User: How does this starting design, an 89-residue minibinder, sit on its target, a DUF3219 domain-containing protein from Bacillaceae?

Target: MSEQVIINGYTIETESLNERKAPETNQLILELQFKVKHEDYHEVTTLLYKNDFTVEVPTRGIKCNANISNYSTSVTNLYEKDSVGTFKLELIEK

Starting design: NAAYLEMELTIRFPRDPRERVREMKELVRDALRKLRRIRERGSSPEVRAFIEANLEALRFIADLVFNNSPEVAGGSREEVEEMFRRFLQ

Predicted complex (target, then binder):
Amino acid sequence: MSEQVIINGYTIETESLNERKAPETNQLILELQFKVKHEDYHEVTTLLYKNDFTVEVPTRGIKCNANISNYSTSVTNLYEKDSVGTFKLELIEK
Amino acid sequence: NAAYLEMELTIRFPRDPRERVREMKELVRDALRKLRRIRERGSSPEVRAFIEANLEALRFIADLVFNNSPEVAGGSREEVEEMFRRFLQ
Repeated sequence: MSEQVIINGYTIETESLNERKAPETNQLILELQFKVKHEDYHEVTTLLYKNDFTVEVPTRGIKCNANISNYSTSVTNLYEKDSVGTFKLELIEK
Repeated sequence: NAAYLEMELTIRFPRDPRERVREMKELVRDALRKLRRIRERGSSPEVRAFIEANLEALRFIADLVFNNSPEVAGGSREEVEEMFRRFLQ
């Protein structure tokens, strides 16, 4: 159903996952979007705060070390039973 | 007010820590201005929850940027704290 991205052992079920290469350095860039339930928010933000990741994408045979190159979050849909944040994360290979 | 409230908070991580901190300060300032406008239109439980969630998200972004930019002078941290303090008044 969705592709998984595993960051420092934490499994994220993504709504979208795209990969590309940085223009001049040829570093791998992973762009992922996912939702985080209210009860998981602290665990996810604690993970992201480290900003030093081992990243695996099993479906694509990817394993690399990465940092954040872009971070986006929004709170949409305040009336859903499971209050969620939408995270858009761009990771760049070290 | 509308049933859906939305605000997107986006920050880039350029290699230059001064640029990174500058962009974060602009994001915080702009976001707080928008939140103040939303608060002025009403204070329903939904609006209060939305504001609190975005304040938490903004504080996280600021902490993340400062944690990754240790060489930036502490004046910027004090400036950001003042922005939050003024909003909460």

Advisor: The binder's first strand pairs with a target strand, with backbone hydrogen bonds from binder L9, I11 and the nearby loop residue F13 to target T73, Y71 and S69. The binder's second helix lays F60, I61, L64 and N67 over a patch formed by target T45, Y49 and Y71. All structures and outcomes here are computed predictions, untested by experiment.

User: Suppose the binder takes Y4T, I11F and E56L. What happens to binding?

Advisor: Loop residue Y4 grazes target N77 and L78, I11 rests against target Y71, and E56, in the second helix, brushes target Y41. Predicted binding decreases sharply, so the start remains the working design. L56 gains packing on target Y41, but F11 keeps only its backbone bond to target Y71, and binder F13 loses its bond to target S69. The bulkier ring may disturb the strand pairing, though it is not tested alone.

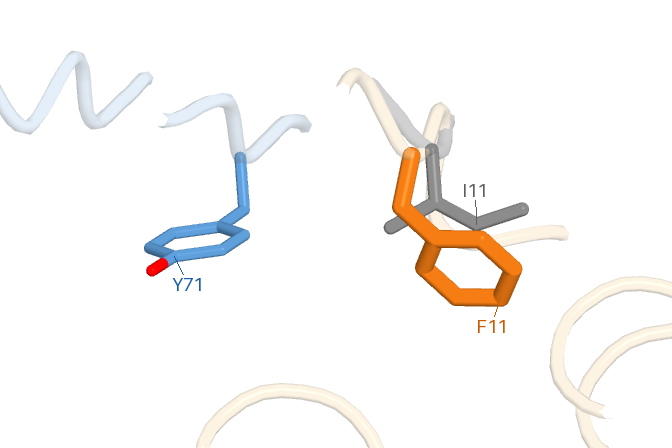
I11F beside target Y71, with the old side chain gray, the new one orange and target residues blue. The close-ups each come from a single predicted structure, whose polar contacts are dashed; the text follows the consensus of the predictions, so the two can differ.

User: Might the Y4D, L5I, F13L, A53F mutant be expected to bind more poorly?

Advisor: Y4 and L5 skim the target's V75 to L78 stretch, F13 packs against target I68 and S69, and helix residue A53 grazes target V75. Yes, poorer binding is expected. L13 retains the old contacts, I5 reaches target L78, and F53 meets target Y41 and V75, but binder L9 stops packing against target T73. Added bulk may shift the strand.

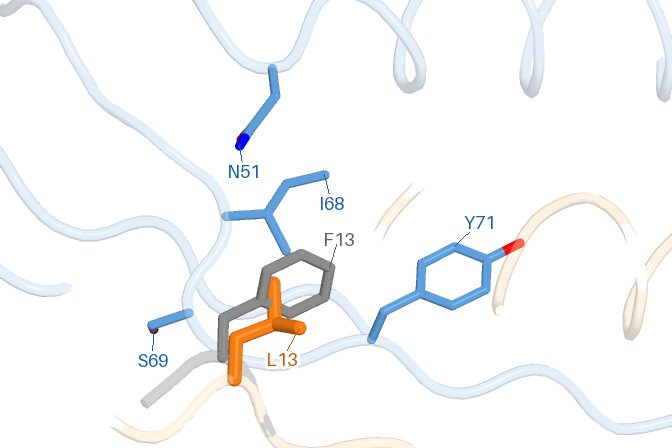
F13L among target N51, I68, S69 and Y71.

User: Does combining E6K, I11Y, R12V and E46R weaken the interaction?

Advisor: Along the strand, E6 lies against target T76, I11 pairs with target Y71, and R12 brushes target S69 and N70. E46, in the second helix, has no lasting contact. Yes, the predicted interaction weakens greatly, and the binder cannot be reliably placed. A ring at position 11 is again a suspect, but there are no contacts to confirm it.

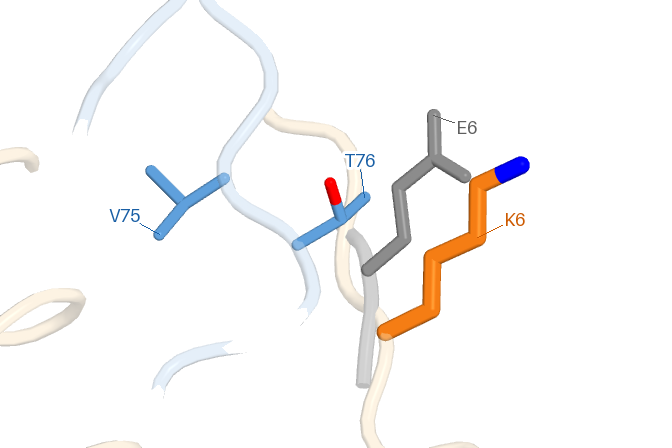
E6K near target V75 and T76.

User: Do Y4N, T10I and D63M reduce how well the binder holds on?

Advisor: Y4 lightly touches target N77 and L78, strand residue T10 hydrogen-bonds to target S72, and helix residue D63 grazes target Y49. Yes, the modelled hold is much reduced. M63 packs against target Y49 and I10 against target S72, but isoleucine has no hydroxyl for the hydrogen bond. Binder E8 and F13 also lose their bonds to target S72 and S69. These polar losses probably outweigh the added packing.

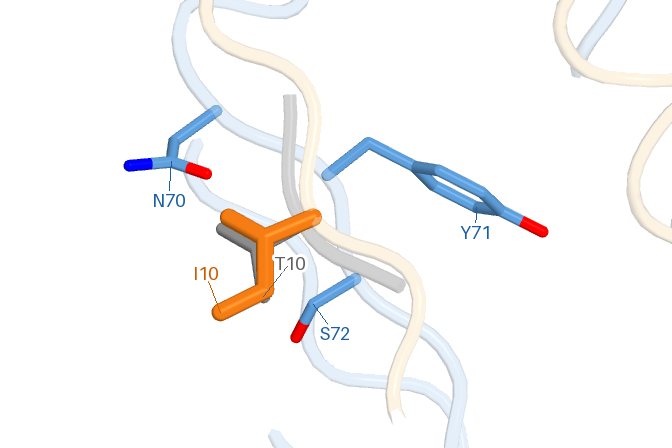
T10I opposite target N70, Y71 and S72.

User: What happens to binding with E8H, T10Y, E46W and A53V?

Advisor: E8 and T10 both hydrogen-bond to target S72, and E8 also leans on target S74. E46 makes no stable contact, and A53 just reaches target V75. Predicted binding decreases steeply, leaving no dependable arrangement of the complex. Replacing both partners of that serine with rings is a plausible cause.

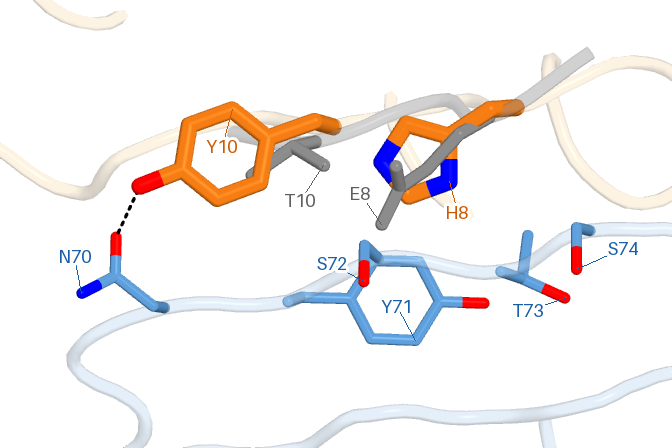
T10Y and E8H along the target strand from N70 to S74.

User: Might F13I, E56V and N67H make a poorer binder?

Advisor: F13 sits against target I68 and S69, E56 skims target Y41, and N67 rests on target Y49. Yes, it should bind more poorly. V56 packs against target Y41 and H67 stays on target Y49, while I13 keeps target S69 but loses target I68. The shorter, branched side chain may fill this spot less well than phenylalanine.

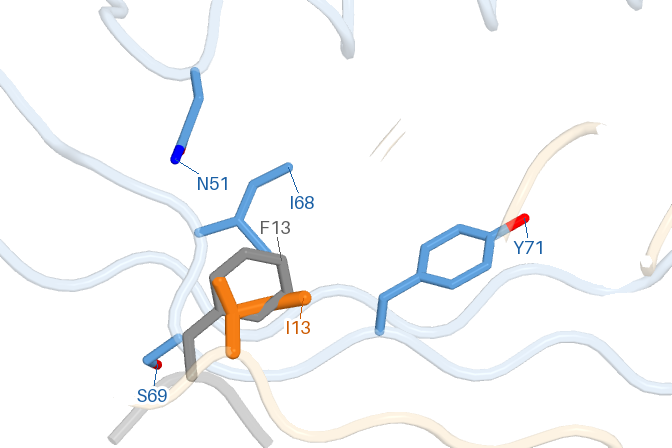
F13I with target N51, I68, S69 and Y71.

User: Do A3Y, E6D and F13V weaken the interaction?

Advisor: Loop residue A3 has no persistent contact, E6 meets target T76, and F13 covers target I68 and S69. Yes, the interaction is predicted to weaken severely, with no trustworthy placement. Valine may be too small to stand in for the ring, although the other replacements could contribute.

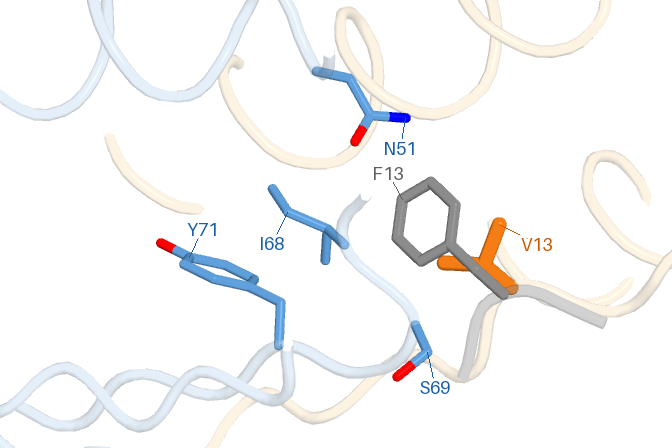
F13V near target N51, I68, S69 and Y71.

User: Is the hold reduced by L5V, E6H and E8D?

Advisor: L5 brushes target V75, T76 and N77, E6 packs against target T76, and E8 bonds to target S72. Yes, the computed hold is reduced, so the working design is still the start. V5 gains a backbone bond to target N77, but H6 makes only glancing contacts, and D8 bonds to target S74 instead. Aspartate, one carbon shorter, may be unable to reach target S72.

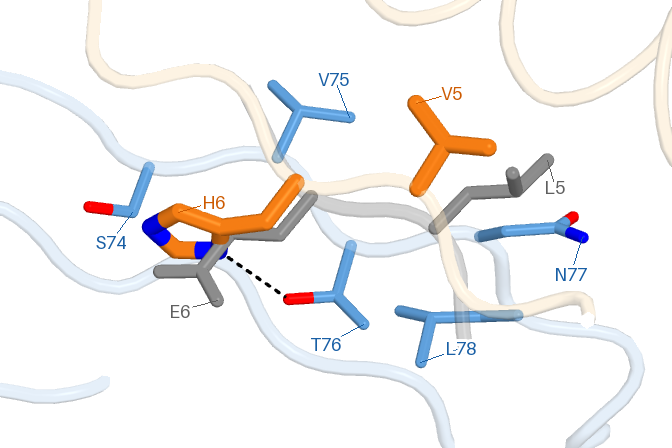
L5V and E6H alongside the target stretch from S74 to L78.

User: Suppose I11V is the only replacement. What happens to binding?

Advisor: I11 meets target Y71 through both packing and a backbone hydrogen bond. Predicted binding increases, and this mutant becomes the working design. V11 keeps both interactions, so those contacts alone do not explain the gain. Valine retains the branching that suits a strand with one carbon fewer, and may let the strands settle together more easily. That would also fit the poor results of the mutants with rings here.

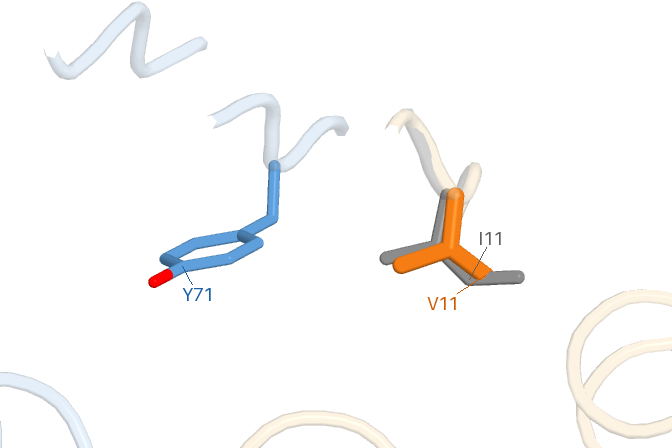
I11V against target Y71.

User: Might adding E56R be expected to give poorer binding?

Advisor: In the working design, E56 has no consistent target contact. No; binding should be similar, and the replacement is not kept. R56 packs against target Y41, as arginine often does with aromatic rings, but that contact seems to add little by itself.

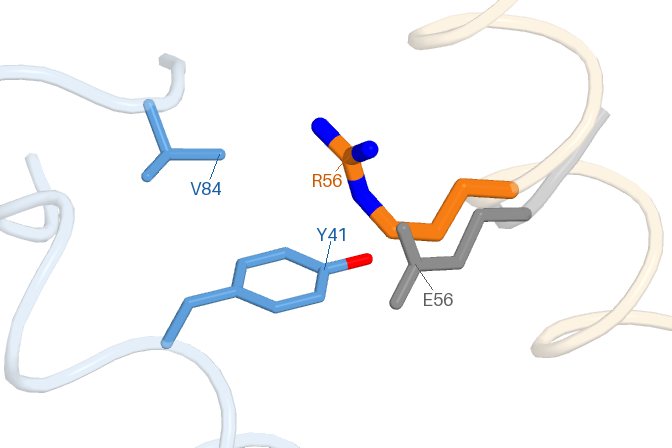
E56R near target Y41 and V84.

User: Do R15E, A57P and N67R weaken the interaction?

Advisor: Loop residue R15 has no lasting contact, A57 grazes target Y41, T73 and V75, and N67 lies on target Y49. Yes, the modelled interaction weakens greatly. R67 stays on target Y49 and binder D63 gains a hydrogen bond to it. However, two links present in the working design disappear: binder E6's hydrogen bond to target S74 and binder E8's salt bridge with target K88. Proline may distort the second helix and unsettle the strand.

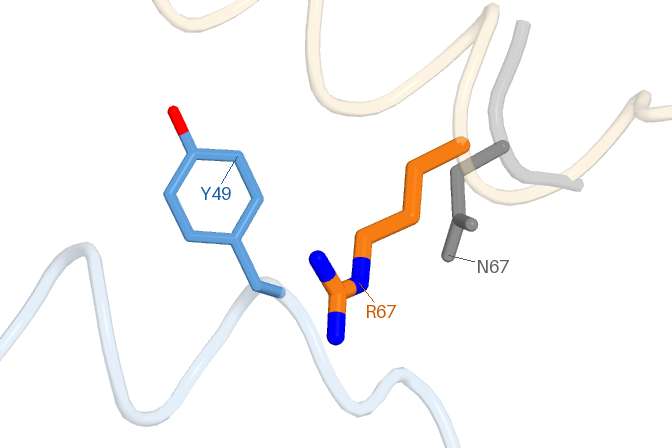
N67R beside target Y49.

User: Do E56R, D63A and E81R together loosen the binder's hold?

Advisor: Neither E56 nor E81, in the third helix, steadily touches the target, and D63 only brushes target Y49. No, the predicted hold becomes firmer, and all three join I11V in the working design. R56 lies against target Y41, A63 still grazes target Y49, and R81 has no stable contact. Binder L64 now reaches target I68, and binder N67 hydrogen-bonds to target Y49. Since E56R alone changes little, the gain probably needs one or both of the others, perhaps through alanine's preference for helices or the reduced negative charge.

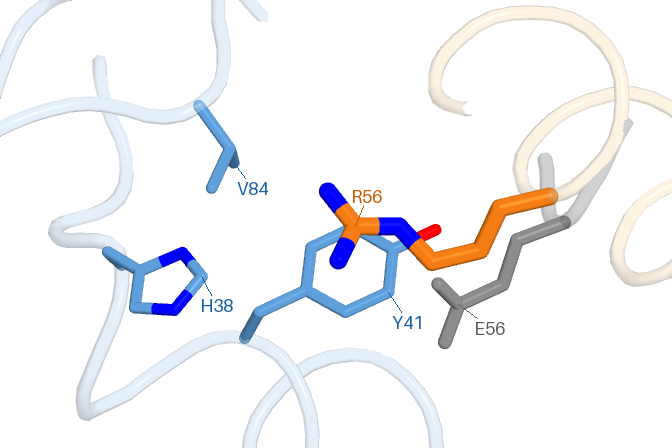
E56R with target H38, Y41 and V84.

User: Might the V80A mutant bind more poorly?

Advisor: V80 sits in the third helix without a regular target contact. No; similar binding is expected, and the working design keeps valine. A80 does not engage the target either, which probably explains the indifference.

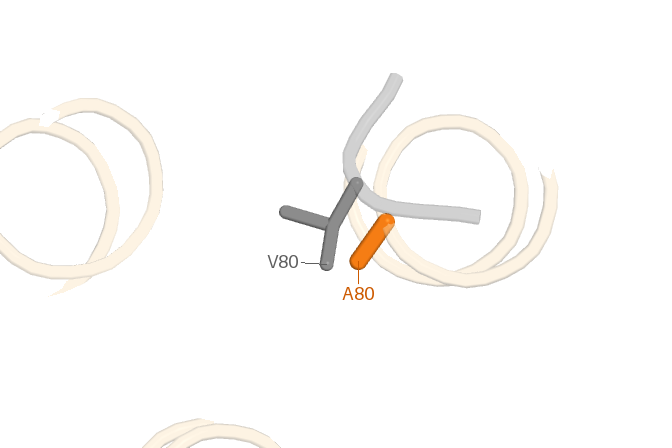
V80A, with no target residue close enough to be drawn.

User: Does the set L5I, E6Y, I61L and L64F weaken the interaction?

Advisor: L5 now forms a backbone bond with target N77, and E6 rests on target T76. From the helix, I61 meets target Y71, and L64 meets target Y49 and I68. Yes, a far weaker interaction is predicted, and the binder's position becomes uncertain. Reshaping one helix side chain and enlarging another may spoil a close hydrophobic fit, though no replacement can be singled out.

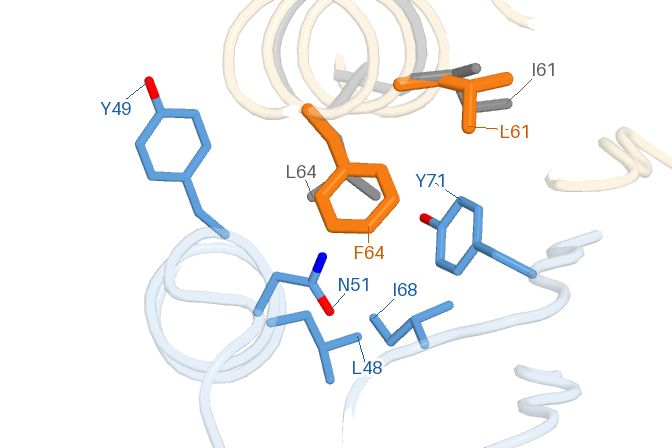
L64F and I61L facing target L48, Y49, N51, I68 and Y71.

User: Do M7L, E8Y and R12L reduce the hold on the target?

Advisor: M7 pairs its backbone with target V75, E8 bonds to target S72 and forms a salt bridge with target K88, and R12 skims target S69 and N70. Yes, the expected hold is greatly reduced, with no reliable binding arrangement. Tyrosine cannot supply glutamate's negative charge to the lysine, which may account for part of the loss.

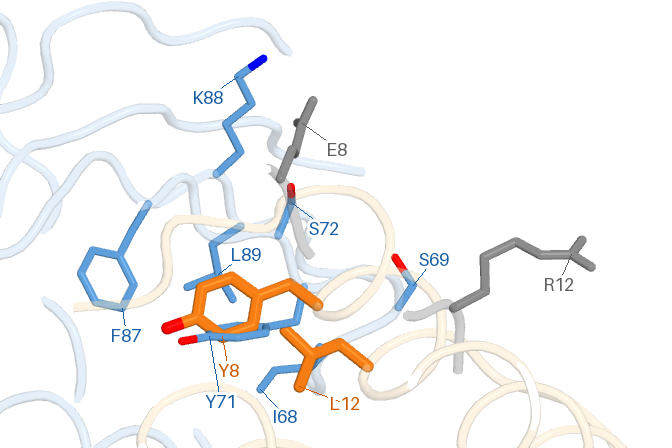
E8Y and R12L, laid onto the earlier design's pose, near target S69, Y71, S72 and K88.

User: What happens to binding if F13N, A57I and N67I are introduced?

Advisor: F13 lies against target I68 and S69, A57 lightly touches target Y41 and T73, and N67 hydrogen-bonds to target Y49. Computed binding decreases sharply, and no clear placement emerges. Each replacement could hurt: N13 gives up a hydrophobic ring, I57 adds bulk close to the target, and I67 cannot form side-chain hydrogen bonds.

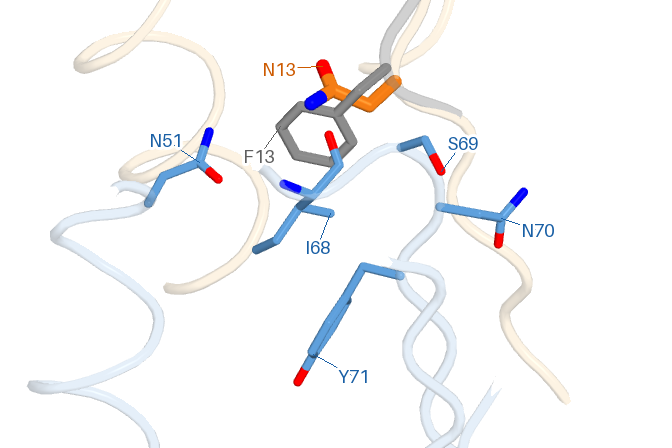
F13N, laid onto the earlier design's pose, with target N51, I68, S69, N70 and Y71.

User: Suppose the replacements are E6R, N54M, N67T and N68E. How does binding change?

Advisor: E6 packs against target T76. In the second helix, N54 rests on target V75, N67 bonds to target Y49, and N68 bonds to target N51. Predicted binding decreases greatly. R6, M54 and E68 preserve the old contacts, but T67 hardly reaches target Y49, and binder E8 loses its links to target S72 and K88. Threonine may be too short, and the new arginine might draw binder E8 away from its partners.

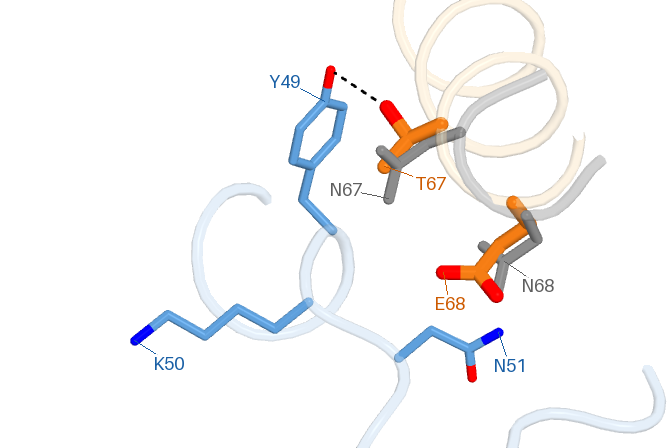
N68E and N67T beside target Y49, K50 and N51.

User: Might the E6H, I38V, N67K, N68S mutant be expected to bind more poorly?

Advisor: E6 leans on target T76, I38 in the first helix has no lasting contact, and N67 and N68 hydrogen-bond to target Y49 and N51, respectively. No; it should bind better, and it becomes the working design. H6 hydrogen-bonds to target S74, while K67 lies along target Y49 and bonds to the backbone of target K50. V38 stays out of steady contact, S68 only grazes target N51, and binder F50 leaves target N77. The new bonds may outweigh the losses, but credit cannot be divided, and E6H also appears in an earlier, poorer mutant.

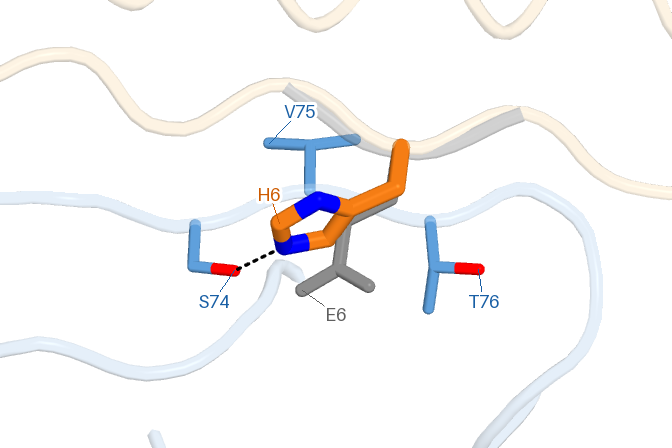
E6H next to target S74, V75 and T76.

User: Which design is best overall, and what does this target want from a binder?

Advisor: The best carries E6H, I11V, I38V, E56R, D63A, N67K, N68S and E81R. It is predicted to bind far better than the start, with a confidently modelled interface.

Final design: NAAYLHMELTVRFPRDPRERVREMKELVRDALRKLRRVRERGSSPEVRAFIEANLRALRFIAALVFKSSPEVAGGSREEVREMFRRFLQ

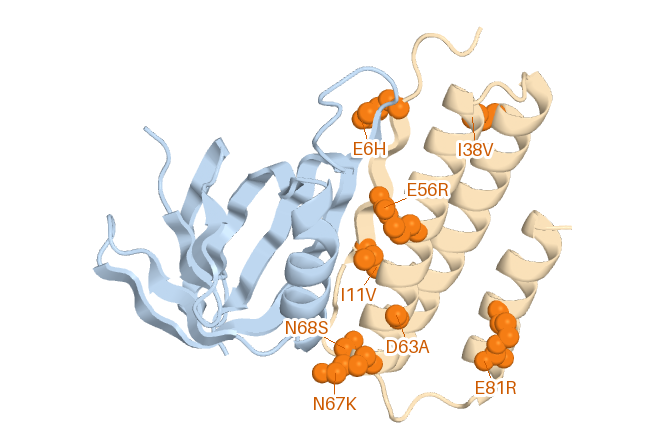
The whole final complex, with the target pale blue, the binder pale orange and side chains that differ from the start as orange spheres.

The predictions favor a binder strand whose backbone, at positions 5, 7, 9, 11 and 13, pairs with target N77, V75, T73, Y71 and S69. Along it they favor glutamate at 8 for target S72 and K88, threonine at 10 for target S72, and phenylalanine at 13 against target I68. Compact valine at 11, against target Y71, is the only replacement predicted to help on its own.

On the second helix, they favor keeping hydrophobic F60, I61 and L64 over the patch around target Y49 and Y71, though position 60 is never varied. Lysine at binder position 67 and histidine at 6 supply hydrogen bonds, but have support only as part of a group. Arginine at 56 adds a contact with target Y41 that seems neutral alone.

The warnings all come from combined replacements, so they are less certain. In the binder, the predictions lean against rings at 11, smaller side chains at 13, proline or bulk at 57, and any change that gives up the polar contacts of 8 and 10, even for extra packing elsewhere.